The starting design is a 76-residue minibinder directed at a bacterial cupin 2 conserved barrel domain-containing protein. All structures and binding outcomes here come from computational prediction, and none is measured experimentally.

Target: MEMKEFYYENGIRVSLFNLDHKAVPFHFHQTVSDMIYCSKGSIKIELPEIGGLYKVATGNVFQIPPRVKHRFANGEENGQASRYVLLQLGCFDIEFLDDTSSLQDMLKETELKLDSSTPVYIENRKDEILTLANKFSRNKPDVLTNEENNDVVEALKLFASEGITSPYPDKRAVIA

Starting design: SEVDEPRIMFGDQLLMNLERKVRRSGNRDFERRFRDIERTFERIKRNPRATKREFKDVMDAMIDLNEEVEEFLRRQ

Backbone model:
């Protein structure tokens, strides 16, 4: 697992993850909205509160609202590492879950109030996100490879140009 | 230790970002608080008996200091 944070200013945090056999363990954020873009392989997202398992393939985006418990894992079984770009909006916080054996208690709230997670700041911050995409396109952060930086620039442009579709509440197919 | 590798990686990343902001602030009180947090986190990483509570407390301290440093920088 590699985790690369290269920007966190004024409630905009940008990071990149390369996942192999280790997962980002179950956690949630009180105030942060997560937006991910899978740039390589696939990302398996586990949402115990709705009994959901999603596979986010290369080229696709996924949103996780604040206060939703989630886990990120590599969706590839062939030993290929997967990559995603993470954009987080809000004042960053993280709460790791201590007892993952209690997943059934975490599933009690299967009907999530996704409408309350619509961030007003996304509309007001599109120009900031595009400005960051242009900044990184012209001046790559040292921690990123050229390929990784291209993935970040593409992700930020996509996040700024399209309304991000959340699968919440998602009754569509769940892929294990 | 109750503190696994992914938790340590999150702590390392938050600590690195916080150090950059603290240096940019030029504020000696922030620098002292940062060094205390850094020492605490390094002790947690080396302690085979480190608890999830100790990790949570140092992570919360990083998050709290970051909010204070960012507010300070906005007022500059």
């Amino acid at each position: 697992m590699e985790m690369k944070e290269f920007y966190y200013e004024n409630g905009i945090r940008v990071s990149l993850f390369n996942l192999d056999h280790k997962a980002v363990p179950f956690h949630f954020h009180q105030t942060v909205s997560d937006m991910i873009y899978c740039s390589k392989g696939s990302i398996k997202i586990e949402l115990p509160e709705i009994g959901g398992l999603y596979k986010v393939a290369t080229g696709n985006v996924f949103q996780i609202p604040p206060r939703v418990k989630h886990r990120f894992a590599n969706g590839e079984e062939n030993g290929q590492a997967s990559r995603y770009v993470l954009l987080q909006l809000g004042c960053f916080d993280i709460e790791f879950l201590d007892d993952t054996s209690s997943l059934q208690d975490m599933l009690k709230e299967t009907e999530l109030k996704l409408d309350s997670s619509t961030p007003v700041y996304i509309e007001n911050r599109k120009d900031e996100i595009l400005t960051l995409a242009n900044k990184f396109s012209r001046n790559k952060p040292d921690v990123l490879t050229n390929e990784e930086n291209n993935d970040v620039v593409e992700a930020l442009k996509l996040f700024a140009s399209e309304g991000i579709t959340s699968p919440y509440p998602d009754k569509r197919a769940v892929i294990a | 230790s109750e503190v696994d590798e992914p938790r340590i990686m999150f702590g390392d990343q938050l600590l690195m970002n916080l150090e950059r902001k603290v240096r940019r602030s030029g504020n000696r009180d922030f620098e002292r608080r940062f060094r205390d947090i850094e020492r605490t986190f390094e002790r947690i990483k080396r302690n085979p008996r480190a608890t999830k509570r100790e990790f949570k407390d140092v992570m919360d301290a990083m998050i709290d200091l970051n909010e204070e440093v960012e507010e300070f920088l906005r007022r500059q």

The binder sits on its first and third helices. Helix 1 lies along the target's N-terminal strands, with binder F10 among target M3, F17, V24, I94 and F96. Helix 3 follows the target loop from C91 to D98. Salt bridges join binder E5, R24 and K56 to target K22, E9 and E95, respectively.

## Variant 1: positions 10 and 66

Consider first F to Y at position 10 with N to Q at position 66. Predicted binding is essentially unchanged. Binder Y10 occupies much the same hydrophobic patch, exchanging target V24 for F92. The longer Q66 hydrogen-bonds to target Y8 and the F92 backbone, but these additions bring no net benefit, and the starting design remains the running best.

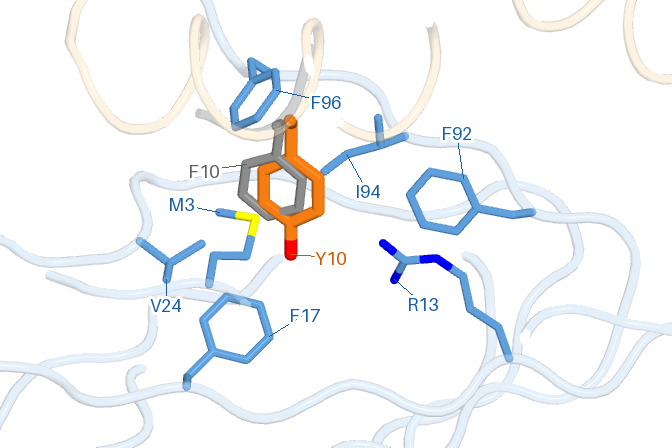
F to Y at position 10 near target M3, F92 and F96, with the old side chain gray, the new orange and target residues blue. Each close-up shows one of several predicted models, with close polar atoms joined by dashes; the description keeps to bonds found in a majority of the models.

## Variant 2: positions 9 and 17

The binder carrying M to R at position 9 and N to Y at position 17 falls far below the running best in predicted binding. Binder M9 originally rests on target M1, E2 and M3, and N17 on target E5 and Y8. The variant cannot be placed reliably, so charge beside the methionines and bulk against the strand are only possible causes.

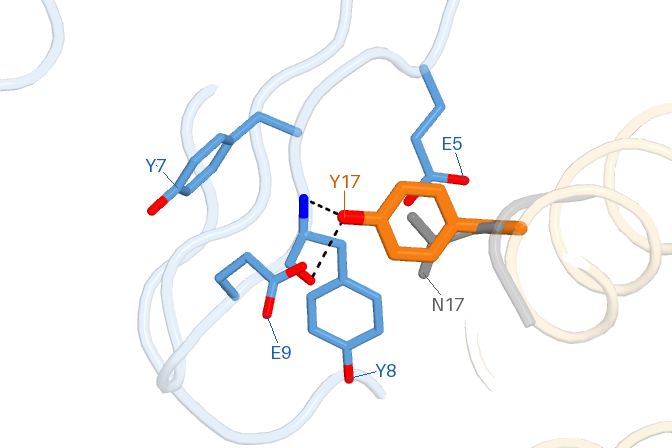
N to Y at position 17, with target E5, Y7, Y8 and E9.

## Variant 3: positions 9 and 56

For M to I at position 9 with K to Q at position 56, the result is that predicted binding improves greatly. Binder I9 retains target M1 and M3 while leaving E2. Q56 trades the salt bridge with target E95 for packing against it and hydrogen bonds to the I94 and F96 backbone. Binder R7 also gains target P25, and F10 gains M1. A neutral amide plausibly suits the loop's backbone, although neither substitution is isolated. Both are carried forward.

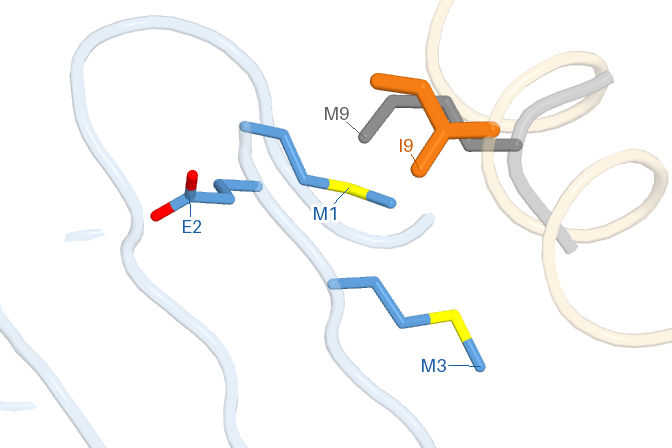
M to I at position 9, with target M1, E2 and M3.

## Variant 4: positions 7 and 70

In this binder, R to E at position 7 with E to L at position 70 hardly alters predicted binding. Binder R7's contacts with target P25, F96 and L97 give way to an E7 beside the like-charged target E5. L70 removes a similar clash of charges with target E9. Because the binder adopts a different pose, the tie says little about either original contact. Neither substitution is kept.

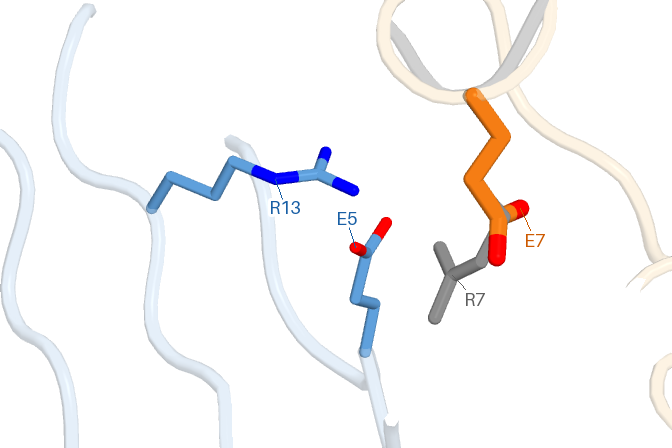
R to E at position 7 near target E5 and R13, with the old binder laid onto the new pose.

## Variant 5: positions 5 and 14

With E to Q at position 5 and L to M at position 14, the predicted strength of binding persists. Binder residue 5, by now only brushing target K22, does the same as glutamine. M14 meets target F92 as leucine does, while binder E67 loses target C91. The running best stands.

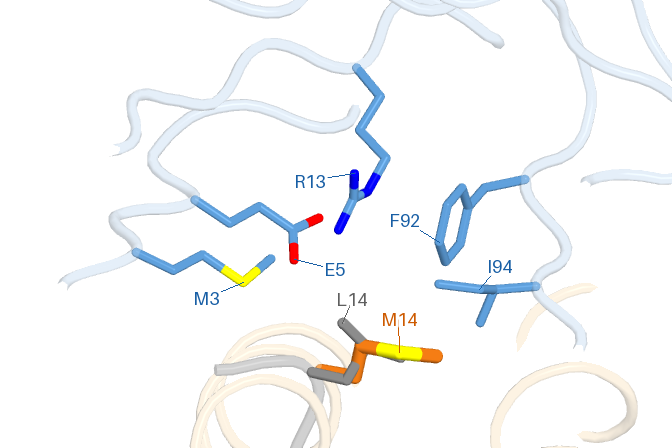
L to M at position 14, with target M3, E5, R13, F92 and I94.

## Variant 6: positions 17 and 66

Next come N to H at position 17 and N to T at position 66. Together they badly hurt predicted binding. In the running best, binder N17 hydrogen-bonds to both the side chain and backbone of target E5. The variant docks differently, with H17 on target F96 and T66 grazing P25 instead of Y8. A ring may fit poorly against the strand, though T66 could also contribute.

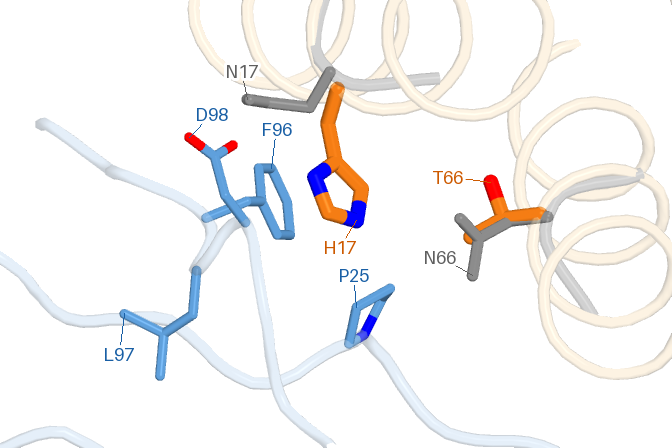
N to H at position 17 and N to T at position 66 near target P25 and F96, with the old binder laid onto the new pose.

## Variant 7: positions 9 and 56

Carrying I to M at position 9 and Q to H at position 56, the binder is predicted to underperform the running best by a wide margin. No dependable pose emerges. Since the starting design docks with M9, suspicion falls on H56, whose ring may not reproduce glutamine's hydrogen bonds to the target's I94 and F96 backbone.

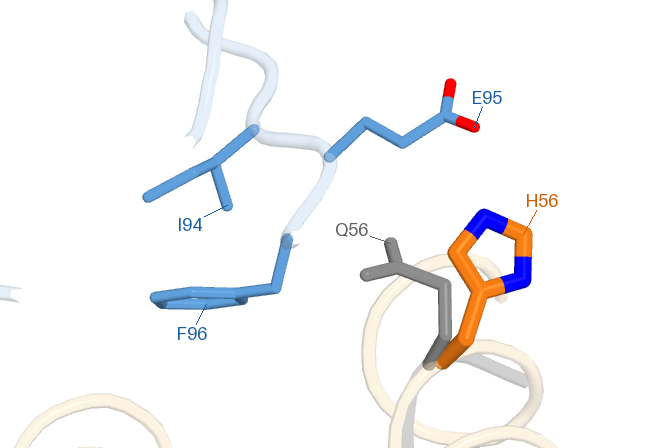
Q to H at position 56 near target I94, E95 and F96, with the variant laid onto the earlier design's pose.

## Variant 8: positions 10 and 52

The finding for F to I at position 10 with K to S at position 52 is that predicted binding improves. Binder I10 keeps target M1, M3 and F96 but gives up F17, V24 and I94. S52 hydrogen-bonds to the side chain of target D98, where lysine meets its backbone. Binder I63 gains target F92, while I9 loses M3. Smaller side chains may let the helices settle better, but the contacts alone do not explain the gain. Both substitutions enter the running best.

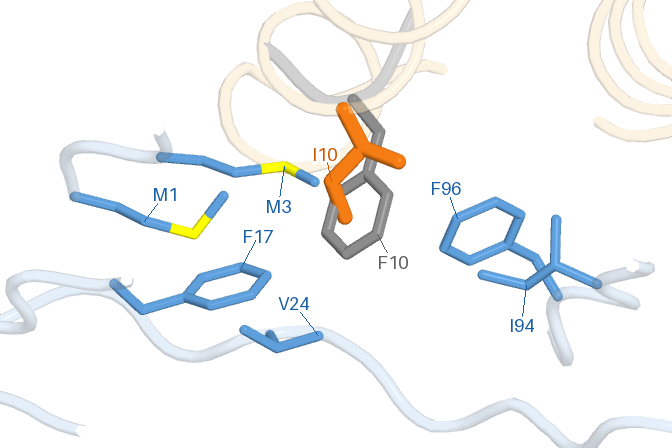
F to I at position 10, with target M1, M3, F17, V24, I94 and F96.

## Variant 9: positions 5 and 55

Here, E to L at position 5 with F to L at position 55 reduces predicted binding. Neither leucine holds a lasting contact, and binder R7 loses target P25. Binder E5 only skims target K22, whereas F55 rests on target F96, so the lost aromatic pairing is a plausible, unisolated cause.

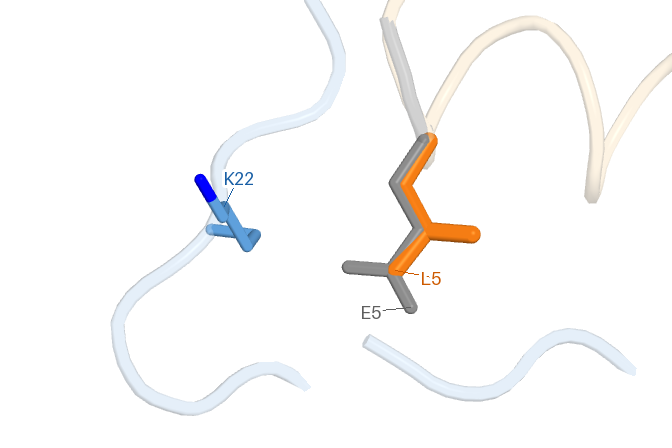
E to L at position 5, with target K22.

## Variant 10: positions 56 and 67

For the variant with Q to N at position 56 and E to Q at position 67, predicted binding stays level. Binder N56 keeps the backbone hydrogen bond to target F96 but not I94, suggesting that a shorter amide suffices. Q67 still lies against target C91, and binder S52 now touches target D98 without hydrogen bonding. The running best is retained.

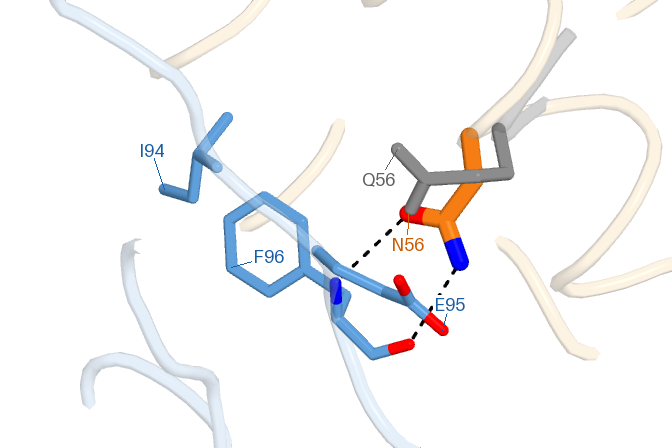
Q to N at position 56, with target I94, E95 and F96.

## Variant 11: positions 17 and 67

Now take N to L at position 17 with E to Q at position 67. They make little difference to predicted binding and are not kept. Binder L17 stays against target E5 without asparagine's backbone hydrogen bond, and Q67 again meets target C91. Size and shape thus seem to matter more than polarity at position 17.

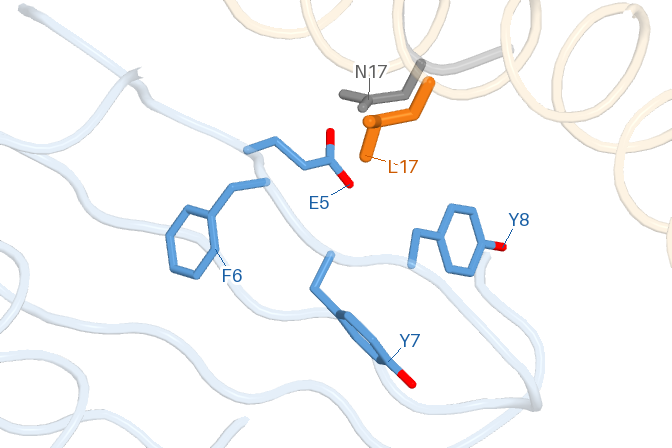
N to L at position 17, with target E5, F6, Y7 and Y8.

## Variant 12: positions 6 and 21

A binder bearing P to L at position 6 and K to Q at position 21 trails the running best substantially in predicted binding. Binder L6 exchanges target K22 for F96, and Q21 loses lysine's packing and backbone hydrogen bond at target Y8. The pose shifts, pulling binder R7 off target P25 and L97. New contacts from binder V3 evidently do not compensate, and either substitution could be responsible.

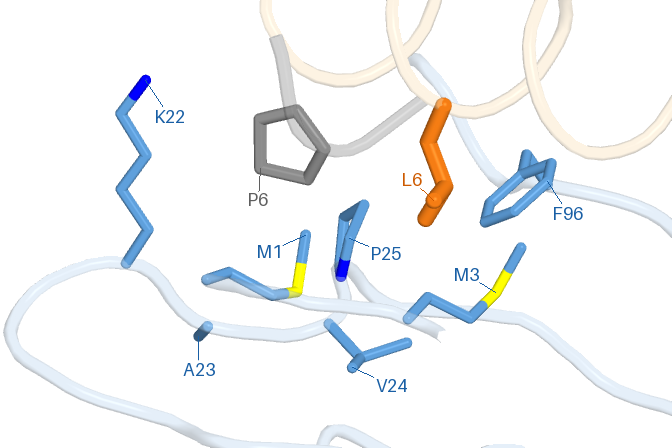
P to L at position 6, with target M1, K22, P25 and F96.

## Variant 13: positions 5 and 14

The outcome of E to D at position 5 with L to M at position 14 is that predicted binding deteriorates. Binder M14 still meets target F92, but D5 no longer reaches target K22. Binder R7 loses target P25 and L97, and M59 replaces F55 against target F96. Since M14 is tolerated in variant 5, aspartate is the likelier cause, perhaps by unsettling the start of helix 1.

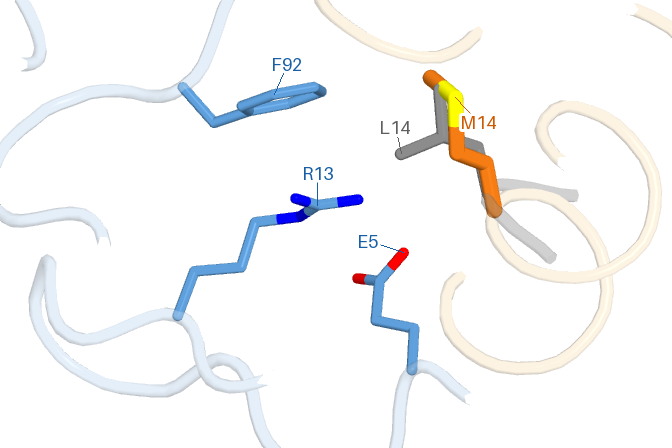
L to M at position 14, with target E5, R13 and F92.

## Variant 14: positions 63 and 74

In this design, I to W at position 63 with R to T at position 74 lowers predicted binding. Binder W63 touches the same target F92 and D93 as isoleucine, T74 loses a marginal contact with target N10, and binder M59 gains target F96. These contacts leave the decline unexplained, though tryptophan may crowd the loop.

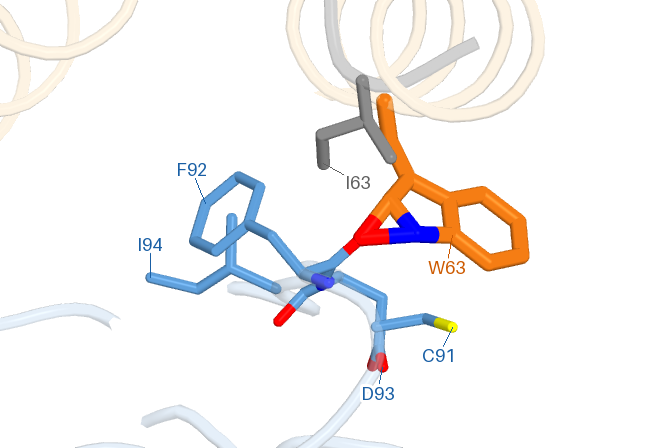
I to W at position 63, with target C91, F92, D93 and I94.

## Variant 15: positions 13 and 63

With Q to T at position 13 and I to V at position 63, the expected strength of binding holds. Binder T13 packs against target M3 and E5 without glutamine's backbone hydrogen bond, and V63 preserves target F92 and D93. Both sites appear to accept smaller residues, even as binder D60 nears the like-charged target E95. Neither substitution is adopted.

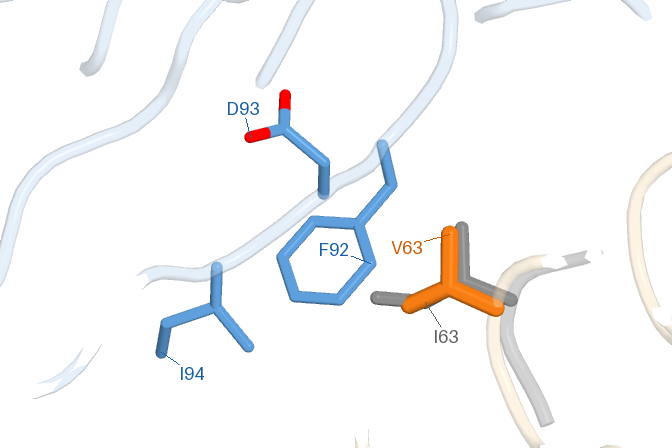
I to V at position 63, with target F92, D93 and I94.

## Variant 16: positions 6 and 17

Consider P to F at position 6 with N to P at position 17. The pair severely weakens predicted binding. In a different pose, binder residue 6 moves from target M1, K22 and P25 to Y8 and F92, and residue 17 from target E5 to F96 and D98. A mid-helix proline probably distorts helix 1, and phenylalanine may be too large for position 6.

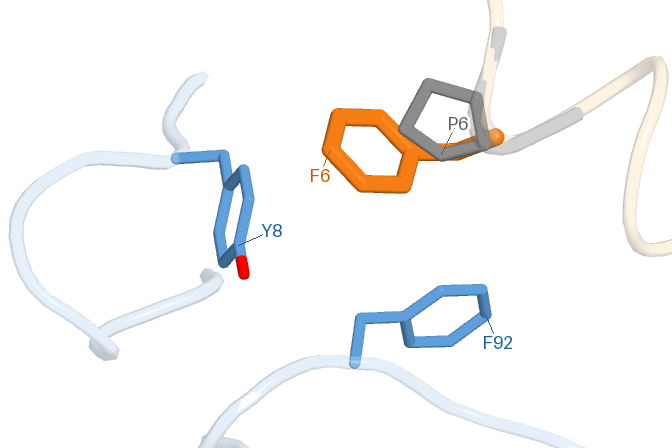
P to F at position 6 near target Y8 and F92, with the old binder laid onto the new pose.

## What the target favors

The best design overall is variant 8, which carries I9, I10, S52 and Q56. It has a confidently modelled interface and is predicted to bind far better than the start.

Final design: SEVDEPRIIIGDQLLMNLERKVRRSGNRDFERRFRDIERTFERIKRNPRATSREFQDVMDAMIDLNEEVEEFLRRQ

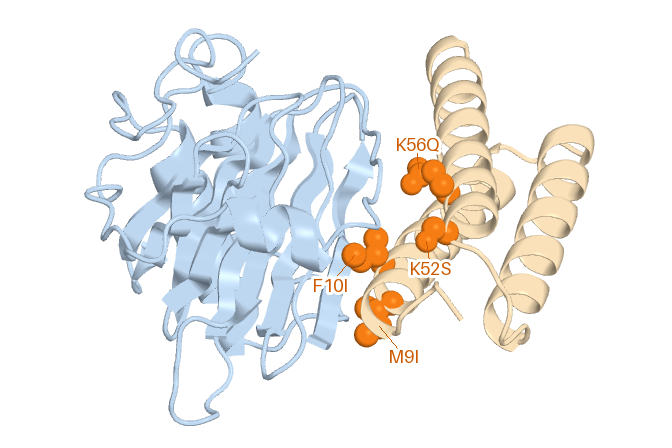
The final complex, with the target pale blue, the binder pale orange and side chains that differ from the start as orange spheres.

On helix 1, the predictions favor branched hydrophobic residues at positions 9 and 10 against target M1, M3 and F96, and leucine or methionine at 14 against target F92. Position 17 takes asparagine or leucine beside target E5. The favored pose also keeps binder P6 and R7 at target P25, K21 at Y8 and R24 at E9.

On helix 3, they favor serine at 52 beside target D98, phenylalanine at 55 against F96, an amide at 56 for the loop backbone, and isoleucine or valine at 63 against F92 and D93.

Because the substitutions come in pairs, the cautions are inferences. The predictions disfavor leucine or aspartate at binder position 5, larger residues at 6, arginine at 9, rings at 17, histidine at 56 and tryptophan at 63.